Substitutions in a minibinder designed against CcmA

The target is CcmA from Betaproteobacteria, possibly a single domain of it: MPAERLDAINSRIAEDAVFDGSLSTTEPDLGLRIDGTLHGPVYLGMGGTIHIGPKGVVLDTVIEADHILIEGQVRGTVLARQTLELTGTASLLGDVVYGTLLDVHAGAKLRGRIEYRPLVDEPEGA

The starting design is an 89-residue minibinder: MDKIEKLFELLEMTYNPEDETLGFKLEKTQEIKNLIEEIAEEEGIEVDPKRIKVDTDLSEPYNYKDEPNDGRIFQFLLEKAYELYKENQ

In silico complex, binder last:
């Protein structure tokens, strides 16, 4: 995950917080850092980034953004329209969709279904 | 180079011996997809891209072979990588 993209994160669910609700925005280039517990869906618009920190826990929901970085625990569906990265501390149980890059570090525990959903199936001029 | 070894290079396969997990990177998806399909044909493994299932924690048995119509090729490849890394420990 490029440092510039992580530096652009501008909203945070704090380590001891429990958020029970939905978050949806079409505003571009927003970022959400999750260090606490999330019970509800998240949709970030174009250029959006979700970063689940090592203590972050996302349960029984769907999270969607262009770029998703997981260091913590997720149970549910992860829709990374472009890039998804799981670090060696990550745990994911459920379905994964990625568009350009899926990067699973050794140490990560991924169990479930992987779907490749490319942004462009065939280049023009093919 | 063996097609399986070539695929492991393309996937940038890695292994963590402390928890017996495997890592991989899917970035060159078309080249990787083509090579997976070639290996599946040679091994007689059915490929269903809509039903790809994985478990990167290979410390516990995952019985993908009992699941009907599953895309089993990727889990087969993970198990082959695991066997290779264990032999070189």
């Amino acid at each position: 995950m490029p440092a510039e993209r992580l530096d652009a994160i501008n909203s945070r669910i704090a380590e001891d917080a429990v958020f029970d609700g939905s978050l949806s925005t079409t505003e571009p280039d927003l970022g959400l850092r999750i260090d606490g517990t999330l019970h509800g869906p998240v949709y970030l618009g174009m250029g959006g980034t979700i970063h689940i920190g090592p203590k972050g826990v996302v349960l029984d929901t769907v999270i969607e953004a262009d770029h998703i970085l997981i260091e913590g625990q997720v149970r549910g569906t992860v829709l990374a329209r472009q890039t998804l990265e799981l670090t060696g501390t990550a745990s994911l149980l459920g379905d994964v969709v990625y568009g350009t890059l899926l990067d699973v570090h050794a140490g990560a525990k991924l169990r479930g279904r992987i779907e490749y959903r490319p942004l462009v199936d065939e280049p023009e001029g093919a | 180079m063996d097609k399986i070894e070539k695929l492991f290079e393309l996937l940038e396969m890695t292994y963590n011996p402390e928890d017996e997990t495997l890592g991989f990177k899917l970035e060159k998806t078309q080249e990787i997809k083509n090579l997976i399909e070639e290996i599946a044909e040679e091994e007689g493994i059915e490929v269903d891209p809509k039903r790809i299932k994985v478990d990167t924690d290979l410390s516990e048995p995952y019985n993908y072979k009992d699941e009907p119509n599953d895309g089993r090729i990727f889990q087969f490849l993970l198990e082959k990588a695991y066997e290779l890394y264990k032999e070189n420990q």

The site consists of strands and loops near the target's C-terminus. Backbone hydrogen bonds pair binder Leu26 and Phe24 with target Leu102 and Val104, and binder Ile52, Val54 and Thr56 with target Ile114, Gly112 and Leu110. The target loop from Ala106 to Ala108 lies between these two stretches. All structures and binding outcomes described here come from computational prediction, not from measurement. Each round modifies the running best, initially the starting design, and is compared with it. Substitutions are always in the binder.

Round 1. Changing phenylalanine 24 to isoleucine is predicted to be strongly deleterious. Phe24, on the binder's second strand, rests against target Leu102, Val104 and Ile114, whereas the variant has no reliable placement. Isoleucine is also hydrophobic, but its shorter, branched side chain probably cannot fill the space the ring occupies.

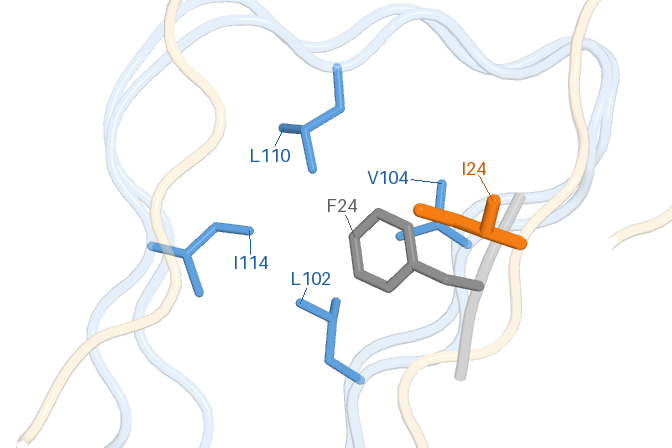
Phenylalanine 24 to isoleucine, overlaid on the earlier pose, with the old side chain gray, the new one orange and target Leu102, Val104, Leu110 and Ile114 blue. The close-ups each come from a single predicted structure, whose polar contacts are dashed; the text goes by what most predictions agree on, which may be fewer bonds.

Round 2. With phenylalanine 24 changed to proline, predicted affinity is much lower. The binding mode becomes uncertain. Proline removes the aromatic ring and has no amide hydrogen, so it may disrupt both the packing and the backbone pairing with target Val104.

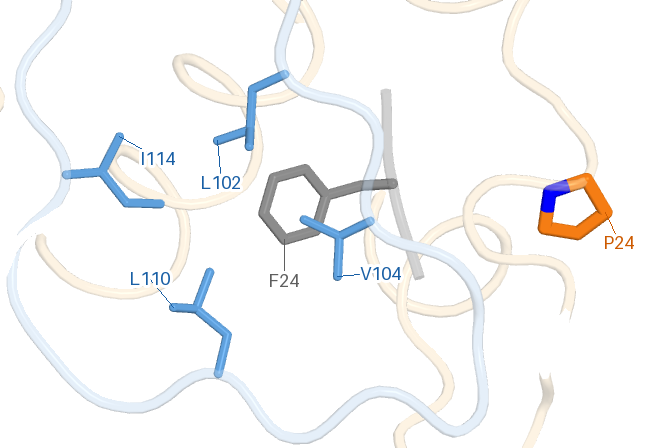
Phenylalanine 24 to proline, overlaid on the earlier pose near target Leu102, Val104 and Ile114.

Round 3. Phenylalanine 24 to alanine, together with glutamate 27 to tyrosine, is expected to hurt considerably. No dependable complex emerges. Alanine would leave the target's hydrophobic patch largely uncovered, while tyrosine replaces a charged loop residue lying against target Leu101. Their separate effects are unresolved.

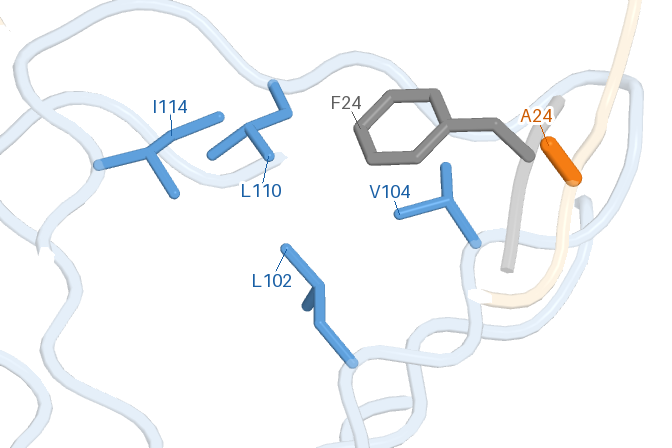
Phenylalanine 24 to alanine, with target Leu102, Val104 and Ile114.

Round 4. For glutamate 27 to aspartate with aspartate 57 to glycine, the predicted effect is strongly negative. Binder Asp27 still touches target Leu101, but Gly57 loses the contact that aspartate makes with target Lys109, and the binder shifts. Either the shorter acid or the more flexible, uncharged loop could be responsible.

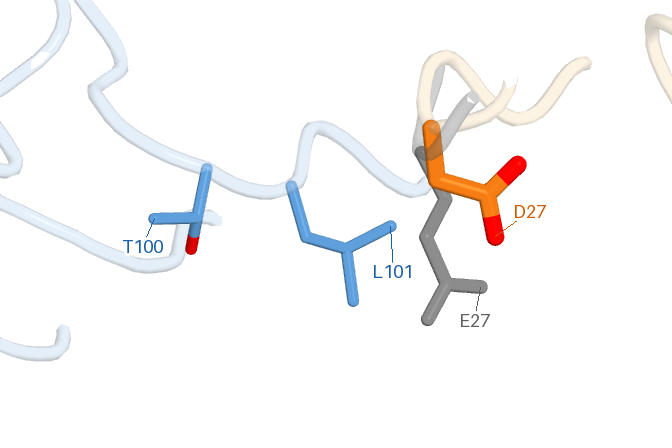
Glutamate 27 to aspartate, with target Thr100 and Leu101.

Round 5. Replacing phenylalanine 24 with tyrosine gives a far lower predicted affinity. The packing on target Leu102, Val104 and Ile114 gives way to an uncertain pose. Only a hydroxyl is added, which suggests that this patch has little room for extra length or polarity.

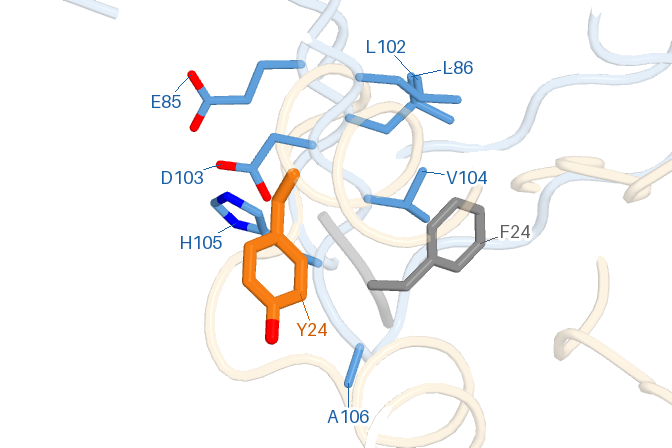
Phenylalanine 24 to tyrosine, overlaid on the earlier pose near target Leu86, Leu102 and Val104.

Round 6. Threonine 14 to histidine is predicted to be highly deleterious. Thr14, on the binder's first strand, only grazes target Ala106, yet the variant cannot be placed with confidence. So light a contact does not explain the result, although threonine's preference for strands may matter to the fold.

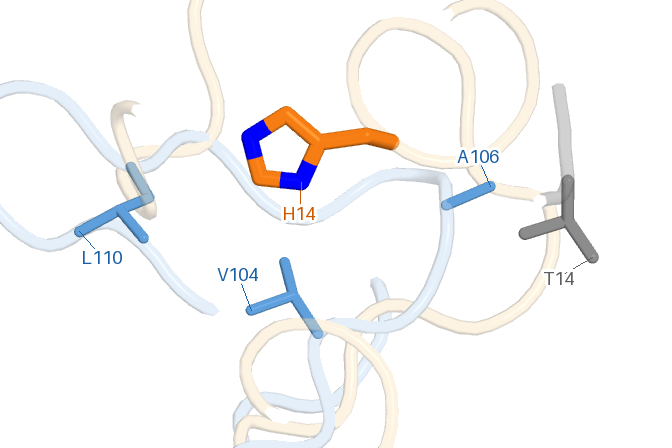
Threonine 14 to histidine, overlaid on the earlier pose near target Val104, Ala106 and Leu110.

Round 7. Changing aspartate 19 to valine is expected to hurt badly. Binder Asp19 has only marginal contact with target Gly107, too little to account for the variant's poorly defined pose. Aspartate often stabilizes turns, and valine may distort this binder loop.

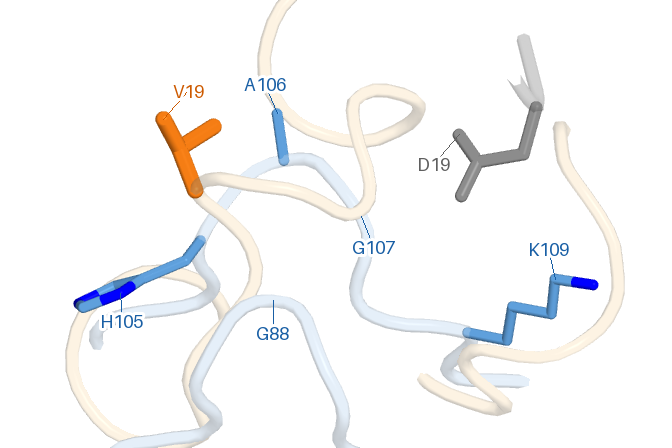
Aspartate 19 to valine, overlaid on the earlier pose near target Ala106, Gly107 and Lys109.

Round 8. Aspartate 55 to serine, combined with threonine 56 to aspartate, is predicted to be roughly neutral. Position 55, on the binder's third strand, loses its salt bridge to target Arg111 and now just brushes Glu115 and Tyr116. Position 56 loses its hydrogen bonds to the backbone of target Ala108 and Leu110. The binder moves, parting its Asn16, Thr21 and Phe24 from target Ala106, Lys109 and Ile114, respectively. A new hydrogen bond from binder Thr29 to target Tyr98 may partly compensate. The starting design remains the running best.

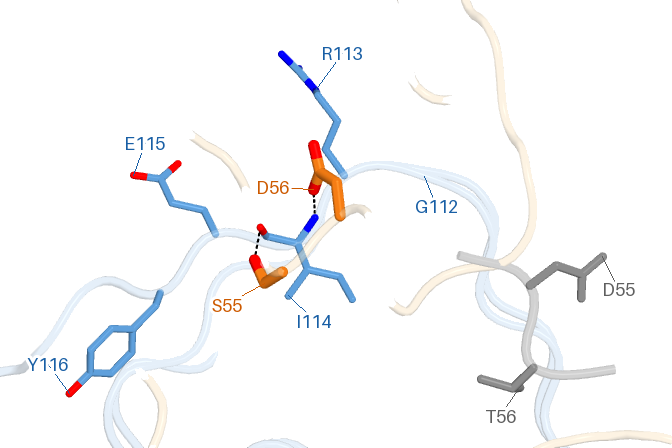
Threonine 56 to aspartate and aspartate 55 to serine, with the old binder overlaid on the new pose beside target Gly112 to Tyr116.

Round 9. The predicted effect of valine 54 to threonine is large and negative. Val54, on the binder's third strand, sits against target Leu110 and Ile114, while the variant finds no convincing position. The two side chains are similar in shape, so the likely cost is placing a hydroxyl among hydrocarbon groups.

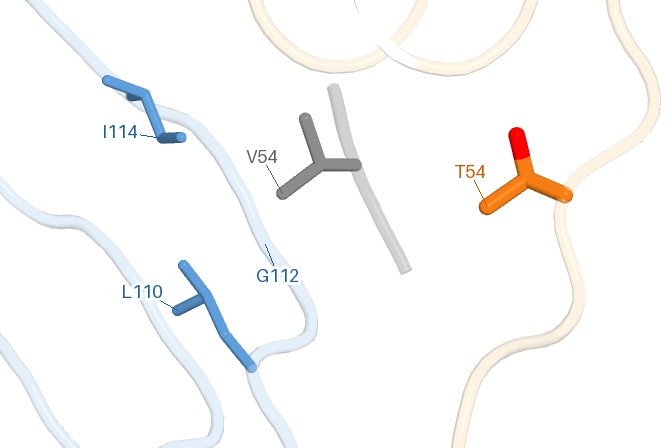
Valine 54 to threonine, overlaid on the earlier pose near target Leu110, Gly112 and Ile114.

Round 10. With phenylalanine 24 to leucine and lysine 50 to arginine, predicted affinity falls sharply. The complex is again uncertain. Binder Lys50 lies in a loop without persistent target contact, and arginine keeps its charge. Loss of the ring is therefore the more plausible cause, although leucine is not tested alone.

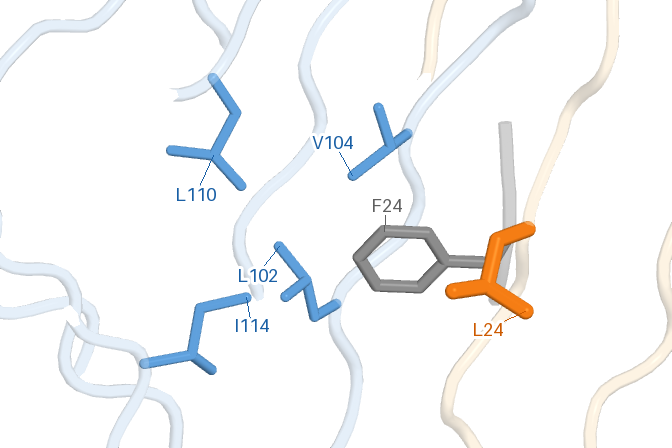
Phenylalanine 24 to leucine, with target Leu102, Val104 and Ile114.

Round 11. Lysine 25 to aspartate is expected to hurt substantially. Lys25, on the binder's second strand, lies across target Leu101 and Asp103, and no reliable pose survives its replacement. Aspartate probably repels Asp103 and offers less hydrocarbon to Leu101.

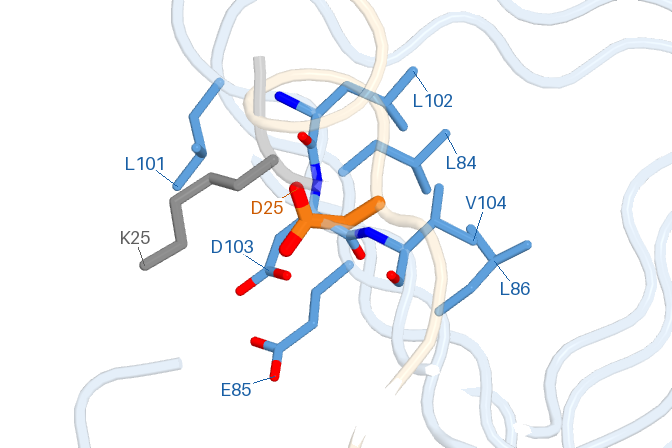
Lysine 25 to aspartate, overlaid on the earlier pose near target Glu85, Leu101 and Asp103.

Round 12. Substituting tyrosine 15 with aspartate is predicted to be very deleterious. Tyr15, on the binder's first strand, makes only glancing contact with target Ala106, which leaves the variant's uncertain placement unexplained. The ring may support the binder's own structure.

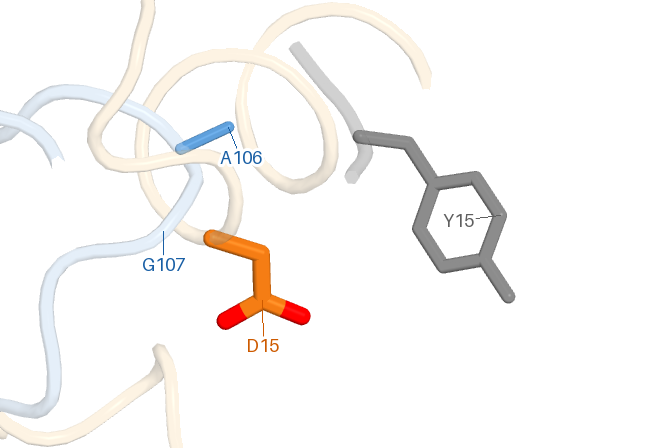
Tyrosine 15 to aspartate, overlaid on the earlier pose near target Ala106 and Gly107.

Round 13. When leucine 26 to arginine accompanies aspartate 57 to glutamate, predicted affinity is much lower. Binder Leu26 nestles against target Tyr98 and Leu102, and Asp57 touches target Lys109, but the variant has no well-defined binding mode. A charge in the hydrophobic contact seems the likelier problem, though the longer acid may contribute.

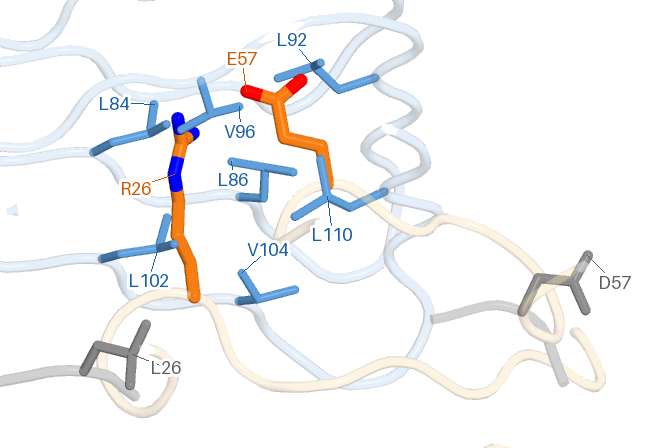
Leucine 26 to arginine and aspartate 57 to glutamate, overlaid on the earlier pose, with target Leu86, Val96, Leu102 and Leu110.

Round 14. Glutamate 27 to phenylalanine has a strongly negative predicted effect. Binder Glu27 touches target Leu101, so a hydrophobic ring might seem suitable, but the pose becomes unreliable. The loop may need its charge or may not accommodate the bulk.

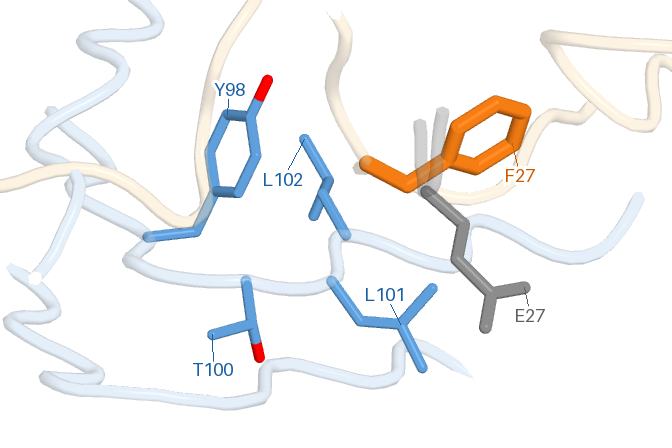
Glutamate 27 to phenylalanine, overlaid on the earlier pose near target Tyr98, Thr100 and Leu101.

Round 15. Lysine 50 to histidine, together with asparagine 63 to proline, is predicted to be beneficial. Neither original loop residue holds a lasting contact with the target, nor does His50 here. Pro63, however, settles against target Arg111, and binder Glu60 gains a salt bridge to the same arginine. Proline may stiffen the loop in a useful shape, but neither substitution is isolated. Both are carried forward in the new running best.

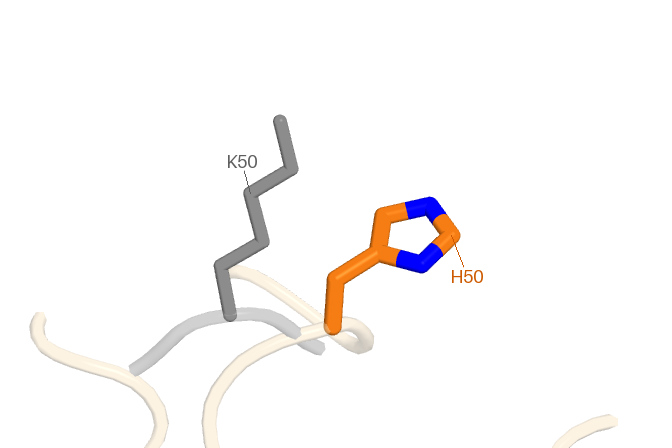
Lysine 50 to histidine, with no target residue close enough to be drawn.

Round 16. Changing glutamate 27 to glutamine is expected to hurt severely. The contact with target Leu101 is replaced by an uncertain pose. Glutamine keeps the size but removes the charge, suggesting that the acid matters, although contact with a leucine does not show why. Round 4 keeps the charge but also alters position 57, so it cannot settle the point.

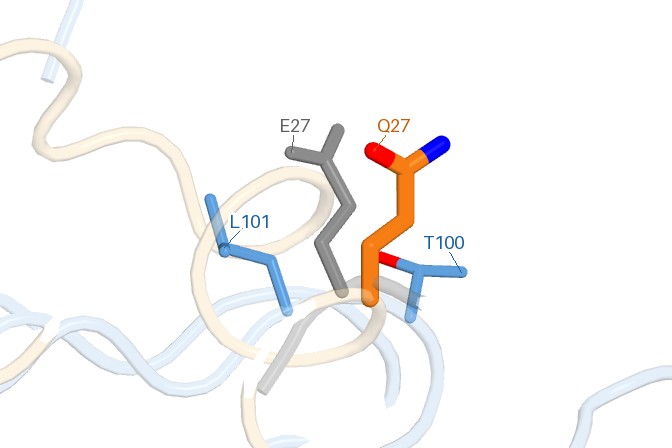
Glutamate 27 to glutamine, overlaid on the earlier pose near target Thr100 and Leu101.

Round 17. With lysine 28 changed to methionine, predicted affinity is higher. In this binder loop, lysine has no stable target contact, whereas methionine lies against target Tyr116. Its flexible, nonpolar side chain probably suits the aromatic ring. Binder Lys33 also gains a salt bridge to target Glu122, while binder Thr21, Phe24 and Leu26 lose their packing on target Lys109, Ile114 and Leu102, respectively. Met28 joins the running best.

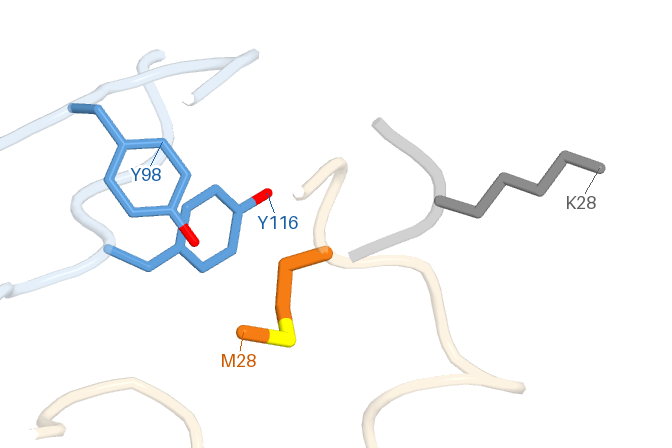
Lysine 28 to methionine, with the old binder overlaid on the new pose beside target Tyr98 and Tyr116.

Round 18. Aspartate 2 to glutamate is expected to help. Neither residue, in the binder's first helix, maintains contact with the target, so the contacts offer no explanation. Glutamate's greater helix propensity is one possibility. The substitution is retained.

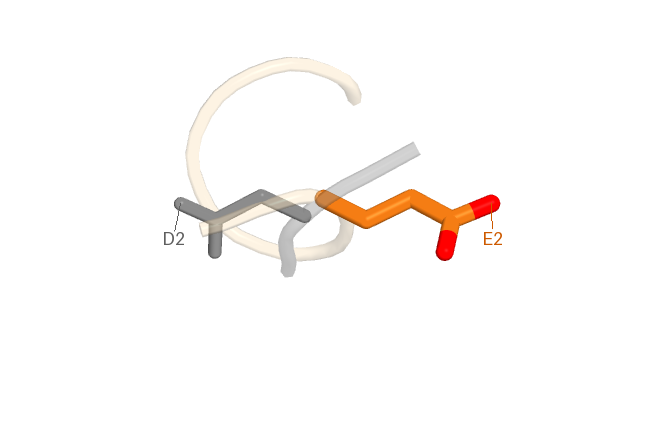
Aspartate 2 to glutamate, with no target residue close enough to be drawn.

The overall best design carries Glu2, Met28, His50 and Pro63: MEKIEKLFELLEMTYNPEDETLGFKLEMTQEIKNLIEEIAEEEGIEVDPHRIKVDTDLSEPYPYKDEPNDGRIFQFLLEKAYELYKENQ

Its predicted affinity is much higher than that of the starting design, and its interface is modelled with confidence. The original backbone pairings persist, and binder His50 now extends them to target Tyr116. Binder Tyr64 lies along target Arg111 to Arg113 and hydrogen-bonds to the Gly112 backbone, while binder Glu67 forms a salt bridge with target Arg113. The salt bridges from binder Asp55, Glu60 and Lys33 are no longer seen.

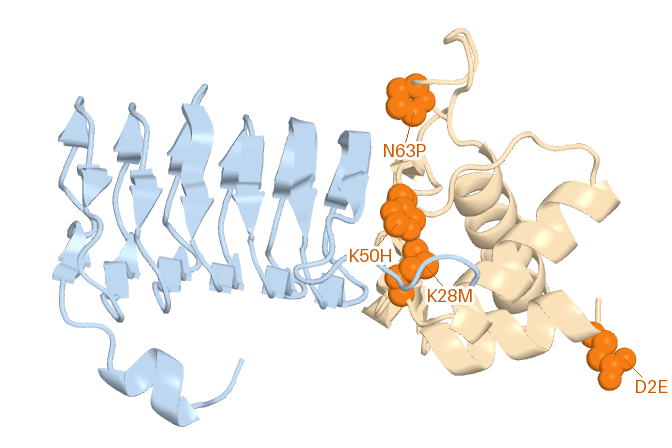
The final complex, with the target pale blue, the binder pale orange and side chains that differ from the start as orange spheres.

For this target, the predictions favor a binder that pairs its backbone with both Leu102 to Val104 and Leu110 to Tyr116 and covers the hydrophobic side chains there. In the binder, that means phenylalanine specifically at 24, valine at 54 and probably leucine at 26, alongside lysine at 25 near target Asp103 and glutamate at 27. They also favor methionine at 28 against target Tyr116, histidine at 50 together with proline at 63, and glutamate at 2 away from the interface.

The predictions disfavor smaller or hydroxylated residues at 24, polarity at 54, an acid at 25 and loss of the charge at 27. Binder Thr14, Tyr15 and Asp19 are best kept despite their slight contacts, and so is Asp57, although it is only changed in combination.